A tryptophan in a surface loop is the landmark of this site on glutathione peroxidase, an enzyme of a family that reduces peroxides. Around it lie further loops and short stretches of helix, offering a mix of aromatic, polar and charged side chains.

The target's sequence: MVNIINPVMMLLMLFYLTTVETSDNFFSFSVKQGEKIVPLSHYAGKVVLVVNVASECGYTDGHYKALVRLQDKLGSTEKFTVLAFPCNQFGNQEPGSYNEILSFAKKNYNVNFPIFSKVDVVGDNAPDVWSYLTENIKQPTWNFWKFLVDENGHVVEAWGPWISVEDITQDIIDVMEGNYSIKSRKRGEL

The starting design, an 84-residue minibinder: MRPSEILDEEPTERMYSAAEIAELLEENPDAVFLVVAPNPRPGGRAVGFAKVGGRWYHFEADREALEELLRRFAEQLRRLRRRR

Backbone model:
Amino acid sequence: MVNIINPVMMLLMLFYLTTVETSDNFFSFSVKQGEKIVPLSHYAGKVVLVVNVASECGYTDGHYKALVRLQDKLGSTEKFTVLAFPCNQFGNQEPGSYNEILSFAKKNYNVNFPIFSKVDVVGDNAPDVWSYLTENIKQPTWNFWKFLVDENGHVVEAWGPWISVEDITQDIIDVMEGNYSIKSRKRGEL
Amino acid sequence: MRPSEILDEEPTERMYSAAEIAELLEENPDAVFLVVAPNPRPGGRAVGFAKVGGRWYHFEADREALEELLRRFAEQLRRLRRRR
Repeated sequence: MVNIINPVMMLLMLFYLTTVETSDNFFSFSVKQGEKIVPLSHYAGKVVLVVNVASECGYTDGHYKALVRLQDKLGSTEKFTVLAFPCNQFGNQEPGSYNEILSFAKKNYNVNFPIFSKVDVVGDNAPDVWSYLTENIKQPTWNFWKFLVDENGHVVEAWGPWISVEDITQDIIDVMEGNYSIKSRKRGEL
Repeated sequence: MRPSEILDEEPTERMYSAAEIAELLEENPDAVFLVVAPNPRPGGRAVGFAKVGGRWYHFEADREALEELLRRFAEQLRRLRRRR
């Protein structure tokens, strides 16, 4: 007995398949934090600033201080968070263990945002979330690259370490308020 | 003062050493600016930007290397003053 799929059912099956999306967003990934695995879905619905950090960089003192101020200013809304990823790929400036990195950040800056386990942010050993962050915008070239992710988990903008946290604070607020323009984004980053 | 207040274009994406900047200064004796961000931490590295041949070069240096670079740059500024 021959099974025949009529053309209408085949078209409906094709339509169903084309409307089912499996695309990733930033919040679909999980990351390591010490001995824990943290689903980034915990931060879904927030605007997120993702930063590769290092404890022994010339940019460390200025960026940690400014990120703590930014988190204090915008984090109280529960609509924003900084997420920091230690990385030793640039100048070997993050050599410490997870606990040493946390102790440094807490002791020197009273850090008020999540710090995750050390990762690669470029190359074959980067976790999938960092491949997602970088693949369609910019590869980090040093410590303290900053990636802005909207509340739906899409990468909006990236800035190198020479662009201060203060310089980008209004861009972050604009994304939080739904006012970020494509024209402004295009000018600085691609 | 923030780098964005001084830099009139994006600096090099590559991070240069102080020695590499010193070589650029030898090749471009009319270099105009050397901007260094202070690092208050003991033994901390400094980051800086050198405008050499019309381009901003992004660099990082330890204290000893930075002091040598600053000495070389001061010599170039004295040469520029004599030419004026």

Every structure and every effect on binding described here is computed, not measured. The binder begins with its N-terminal loop draped over that tryptophan, W162, and its strands against the target's G58 and Y59. Each trial alters the parent, meaning the best design so far, and substitutions always refer to the binder.

Is R45->I/F49->I bad news for binding? Yes, predicted binding suffers severely, and the starting design stays the parent. The binder's loop residue R45 had hydrogen-bonded to the backbone of target E56 and leaned on Q93, while F49, on the second strand, met W162. With both isoleucines, no reliable bound arrangement emerges. Losing a polar side chain or an aromatic ring could be responsible, but the trial cannot separate them.

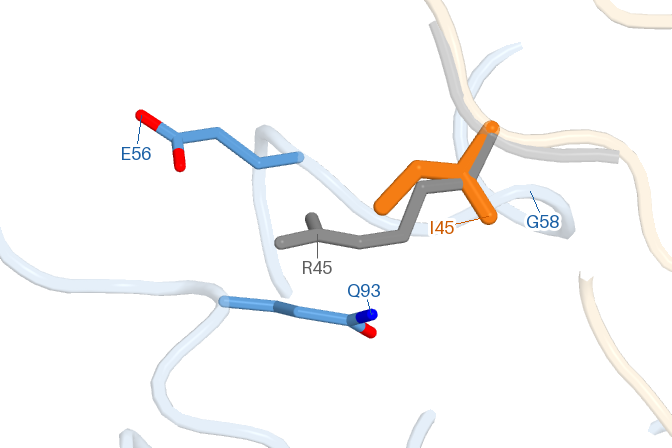
R45->I near target E56, G58 and Q93, with the old side chain in gray, the new one in orange and target residues in blue. These views use one predicted model apiece and draw its polar contacts as dashes; the discussion ignores those that don't recur across predictions.

Would R41->Y count as an affinity-maturing change? Yes, it matures predicted affinity and becomes the parent. The arginine in this binder loop engaged only target N108, through contact and a hydrogen bond. Tyrosine nestles against F104, N108 and Y109 and hydrogen-bonds to Y109, so a ring plausibly suits this partly aromatic patch. Nearby, binder N39 gains a hydrogen bond to the backbone of target S55.

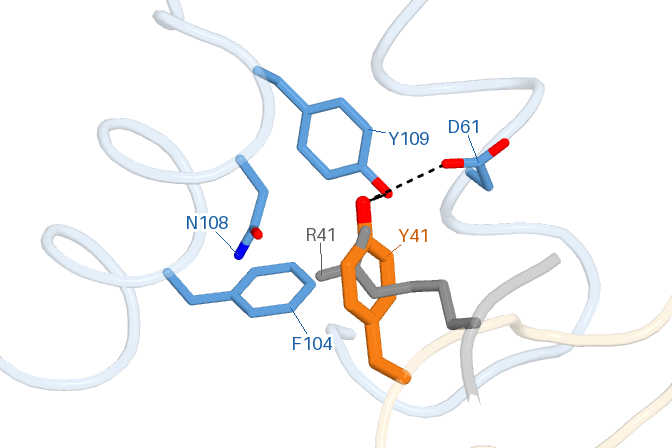
R41->Y with target D61, F104, N108 and Y109.

What is the net effect of E60->D? A net gain in computed binding, and it is carried forward. On the binder's third strand, aspartate hydrogen-bonds to target Q93 and rests against W142, just as glutamate did. The shorter acid may hold that arrangement with less flexibility, but the contacts themselves do not account for the gain.

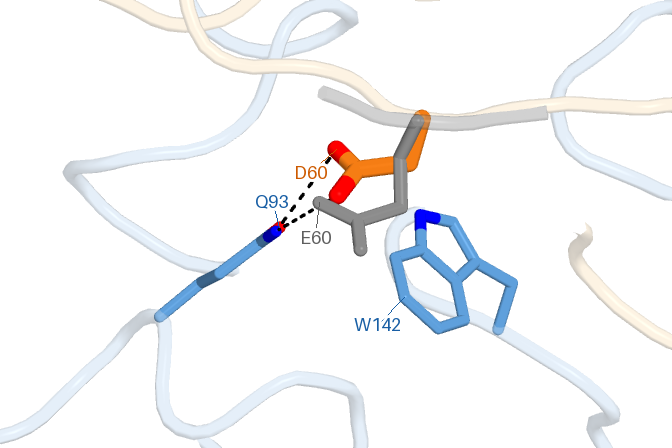
E60->D with target Q93 and W142.

Does binding drop with A46->T? No, it is predicted to hold steady, and the parent is unchanged. Alanine and threonine both merely graze target G58 from the binder's second strand, and the added hydroxyl finds no partner on the target.

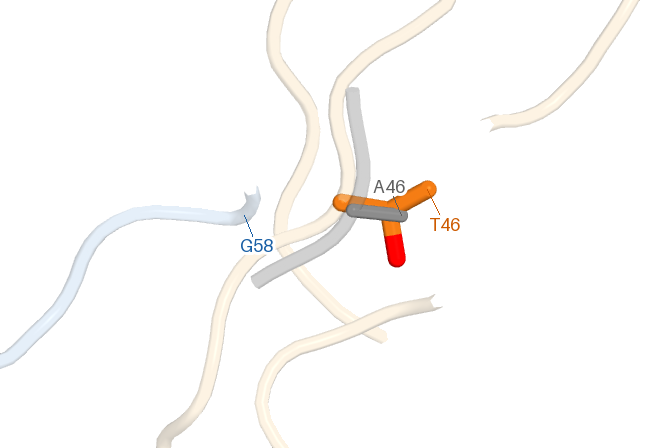
A46->T beside target G58.

How does P38->Y/G53->N compare with the parent? It is predicted to outperform it, and both substitutions are kept. Neither original residue had a lasting target contact. Y38, on the binder's first strand, now brushes target G58 and D61, while N53 in a loop still has no partner. Elsewhere, binder E10 reaches target L190. These modest additions hardly explain the result, and neither substitution can take sole credit.

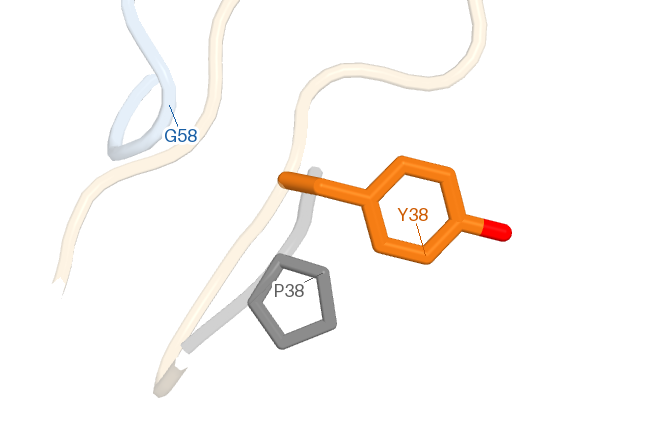
P38->Y beside target G58.

Is D8->V/D60->A bad news for binding? Yes, modelled binding suffers, so the pair is dropped. Binder position 8 has no stable contact either way. A60 still touches target W142 but cannot hydrogen-bond to Q93. The binder's N-terminus also loosens: R2 and S4 let go of target D167, and P3 leaves W162. New contacts, including a salt bridge from binder R45 to target E56, apparently fail to compensate.

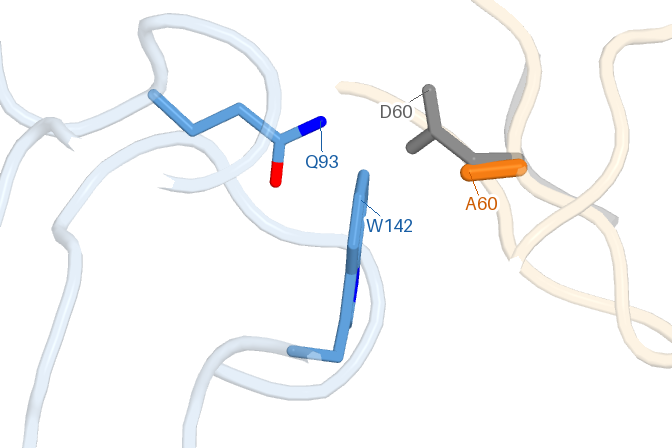
D60->A with target Q93 and W142.

Would D62->T mature affinity? No, predicted affinity stays flat, and the parent stands. This binder loop position makes no sustained contact with the target as either residue, which probably explains why removing its charge matters so little.

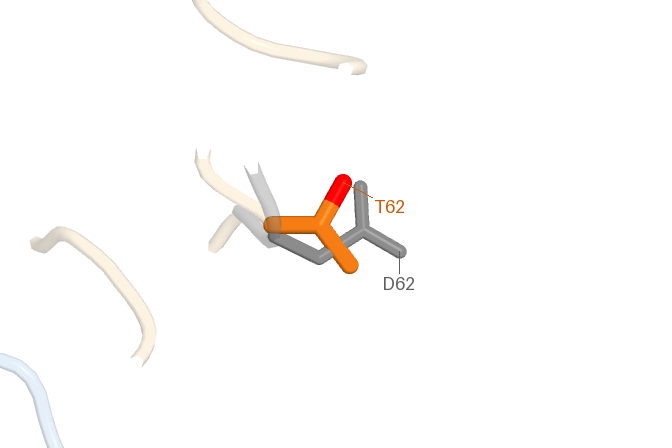
D62->T, with no target residue close enough to draw.

What is the net effect of P3->A/F49->W? Essentially none in the prediction, and neither is kept. Alanine meets target W162 from the binder's N-terminal loop as proline did. F49 only skimmed Y59 and W162 in this parent, whereas tryptophan settles against W162. The pair is tolerated, but the closer ring contact brings no evident advantage.

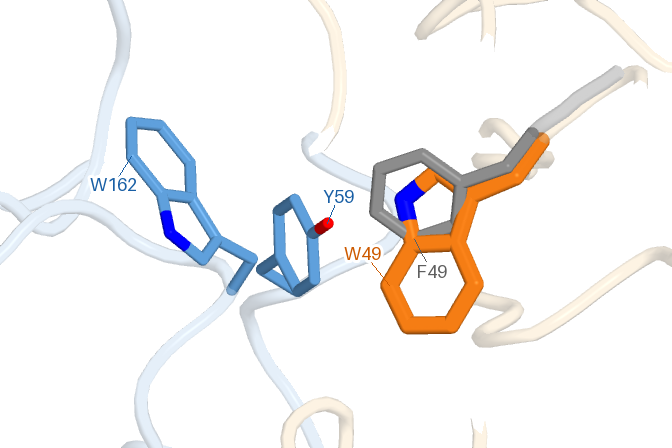
F49->W with target Y59 and W162.

Does binding drop with L7->Q/D60->N? Yes, computed binding drops, and the parent stays. The binder's L7 lay against target W162, a natural partner for a hydrophobic side chain, and polar glutamine gives up that contact. Binder R2 and S4 again lose target D167. N60 preserves the hydrogen bond to Q93 and the contact with W142, which points toward position 7. However, this trial and the one with D60->A both remove the charge at 60, so that may matter too.

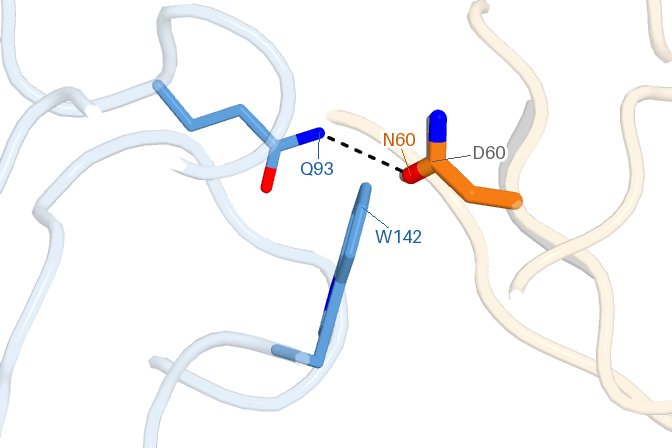
D60->N with target Q93 and W142.

How does E13->S/V47->H measure up to the parent? It is predicted to fall far short and is discarded. The binder's E13 formed a salt bridge with target K138 and lay against T141, while serine only grazes T141. On the second strand, V47 fitted against target G58 and Y59, but histidine retains just Y59. The whole binder shifts, shedding contacts with W162, L190 and S55. The lost charge pair, a ring too bulky for the spot, or both could be the cause.

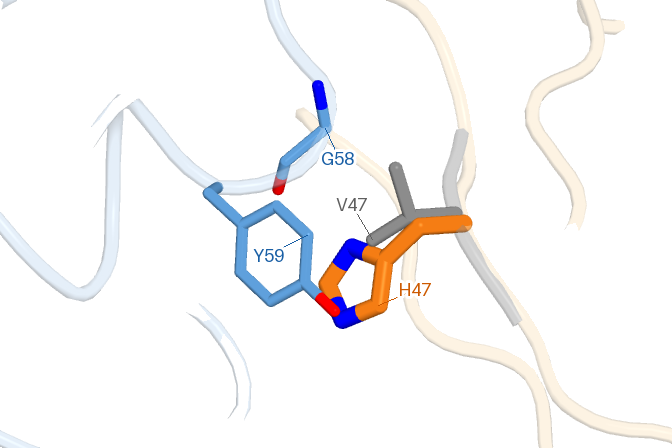
V47->H with target G58 and Y59.

Is E10->P/L70->E bad news for binding? No, it is good news: predicted binding rises, and this becomes the parent. The binder's E10 touched target W162 and L190, yet proline keeps neither contact, and position 70 on the second helix has no lasting partner before or after. The contacts therefore offer no explanation. Proline might stiffen the N-terminal loop, but neither substitution is tested alone.

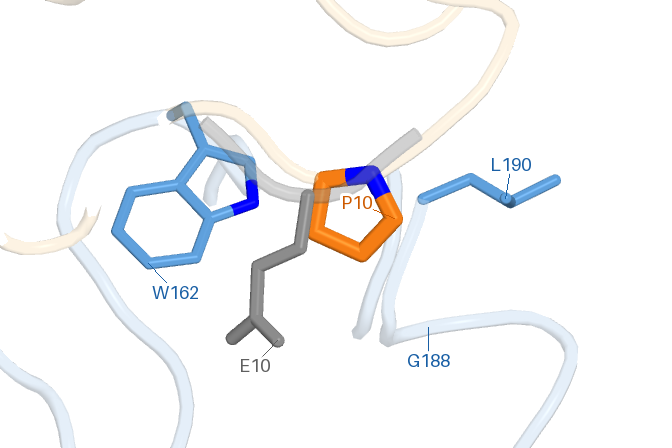
E10->P with target W162, G188 and L190.

Would A37->K/Y41->A be an affinity-maturing change? No, it erodes predicted affinity and is set aside. The binder's Y41 covered target F104, N108 and Y109, while alanine scarcely reaches F104. On the first strand, K37 adds only a glancing touch of Y59 to alanine's light contact with G58. The vacated patch is the likelier cause, consistent with the earlier gain from tyrosine, though lysine may contribute.

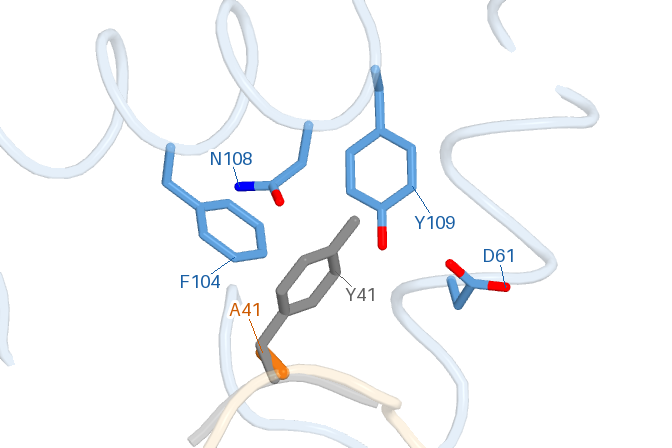
Y41->A with target D61, F104, N108 and Y109.

What is the net effect of A37->M/Y38->P? A net loss in modelled binding, so the parent keeps A37 and Y38. Their light contacts with target G58, and that of Y38 with D61, disappear. The adjoining binder loop suffers as well: N39 loses its hydrogen bonds to the backbone of target S55 and C57, and Y41 leaves F104. This end of the first strand may serve mainly to position that loop.

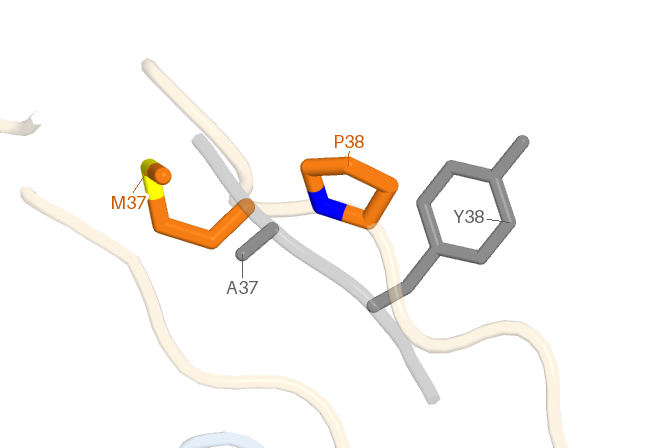
Y38->P and A37->M, with the old binder laid onto the new pose and no target residue close enough to draw.

Does binding drop with V47->N? No, it holds steady in the prediction, and valine is retained. Asparagine still lies against target Y59 and replaces valine's nonpolar contact with G58 by hydrogen bonds to the backbone of G58 and Y59. Binder V36 and A37 also settle against this stretch. A compact polar residue evidently fits, though its new bonds may only repay the cost of shedding water.

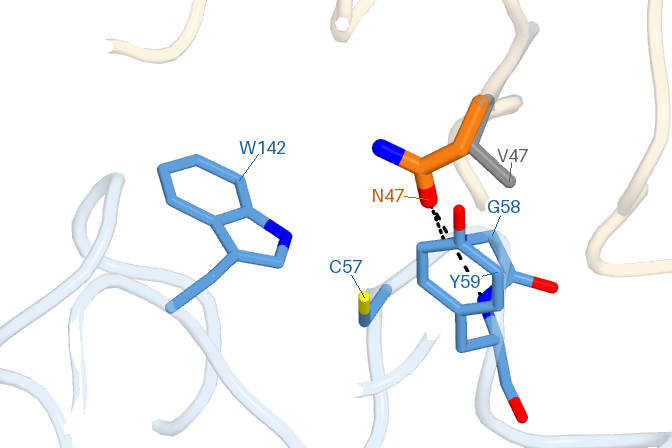
V47->N with target C57, G58, Y59 and W142.

How does Y41->R/R45->S compare with the parent? It is predicted to roughly match it and is not adopted. Arginine at binder position 41 keeps target F104 but loses N108 and Y109. S45 preserves the main-chain hydrogen bond to target E56, adds bonds to the backbone of E56 and G58, and hydrogen-bonds to Q93, which R45 only leaned on. Since tyrosine beat arginine earlier, serine may be offsetting a loss at 41, although it is never tried alone.

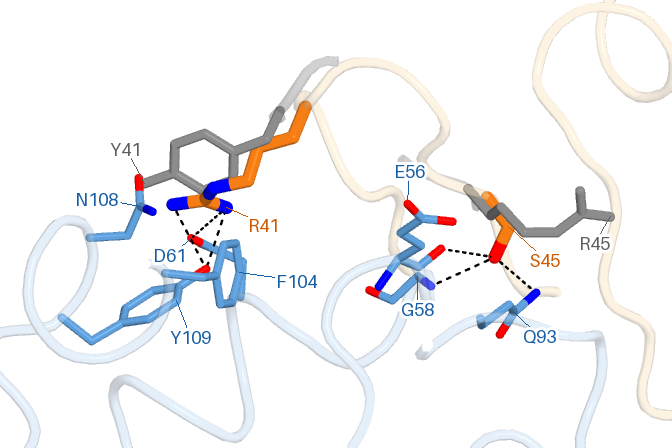
R45->S and Y41->R with target E56, G58, D61, Q93, F104, N108 and Y109.

The best design overall carries E10->P/P38->Y/R41->Y/G53->N/E60->D/L70->E. It is predicted to bind far better than the start, with a confidently modelled interface.

Its sequence: MRPSEILDEPPTERMYSAAEIAELLEENPDAVFLVVAYNPYPGGRAVGFAKVNGRWYHFDADREALEELERRFAEQLRRLRRRR

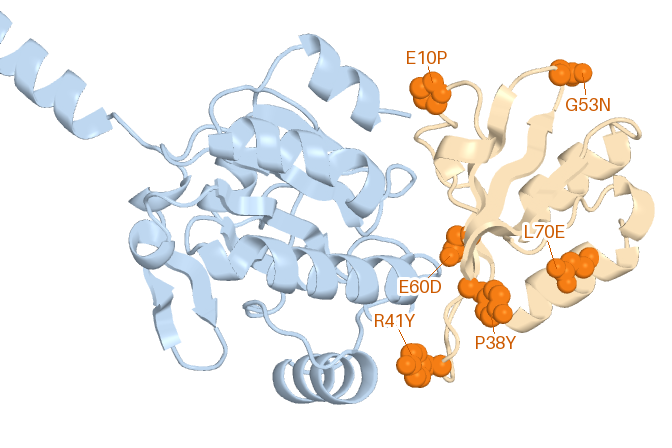
The whole final complex, with the target in pale blue, the binder in pale orange and side chains that differ from the start as orange spheres.

So what does this target want from a binder? The clearest preferences in the predictions are tyrosine at binder position 41, against target F104, N108 and Y109, and aspartate at 60, beside Q93 and W142. Between them, the target's backbone from S55 to Y59 invites hydrogen bonds, supplied by binder N39 and the main chain of 45, where arginine or serine is accommodated. Position 47 suits a compact residue, valine or asparagine, with binder H58 also bonding to target Y59.

The favored designs also keep the binder's N-terminal loop attached. Nonpolar P3, L7 and P11 gather around target W162, M15 meets W142, R2 and S4 hold D167, and E13 pairs with K138.

The predictions argue against alanine at 41, a polar residue at 7, removing the acid at 13 or 60, histidine at 47, long side chains at 37, proline at 38, and isoleucines at 45 and 49. Each warning comes from a paired substitution, so the individual blame is uncertain. Extra contacts alone do not ensure a predicted gain, and some gains come without any.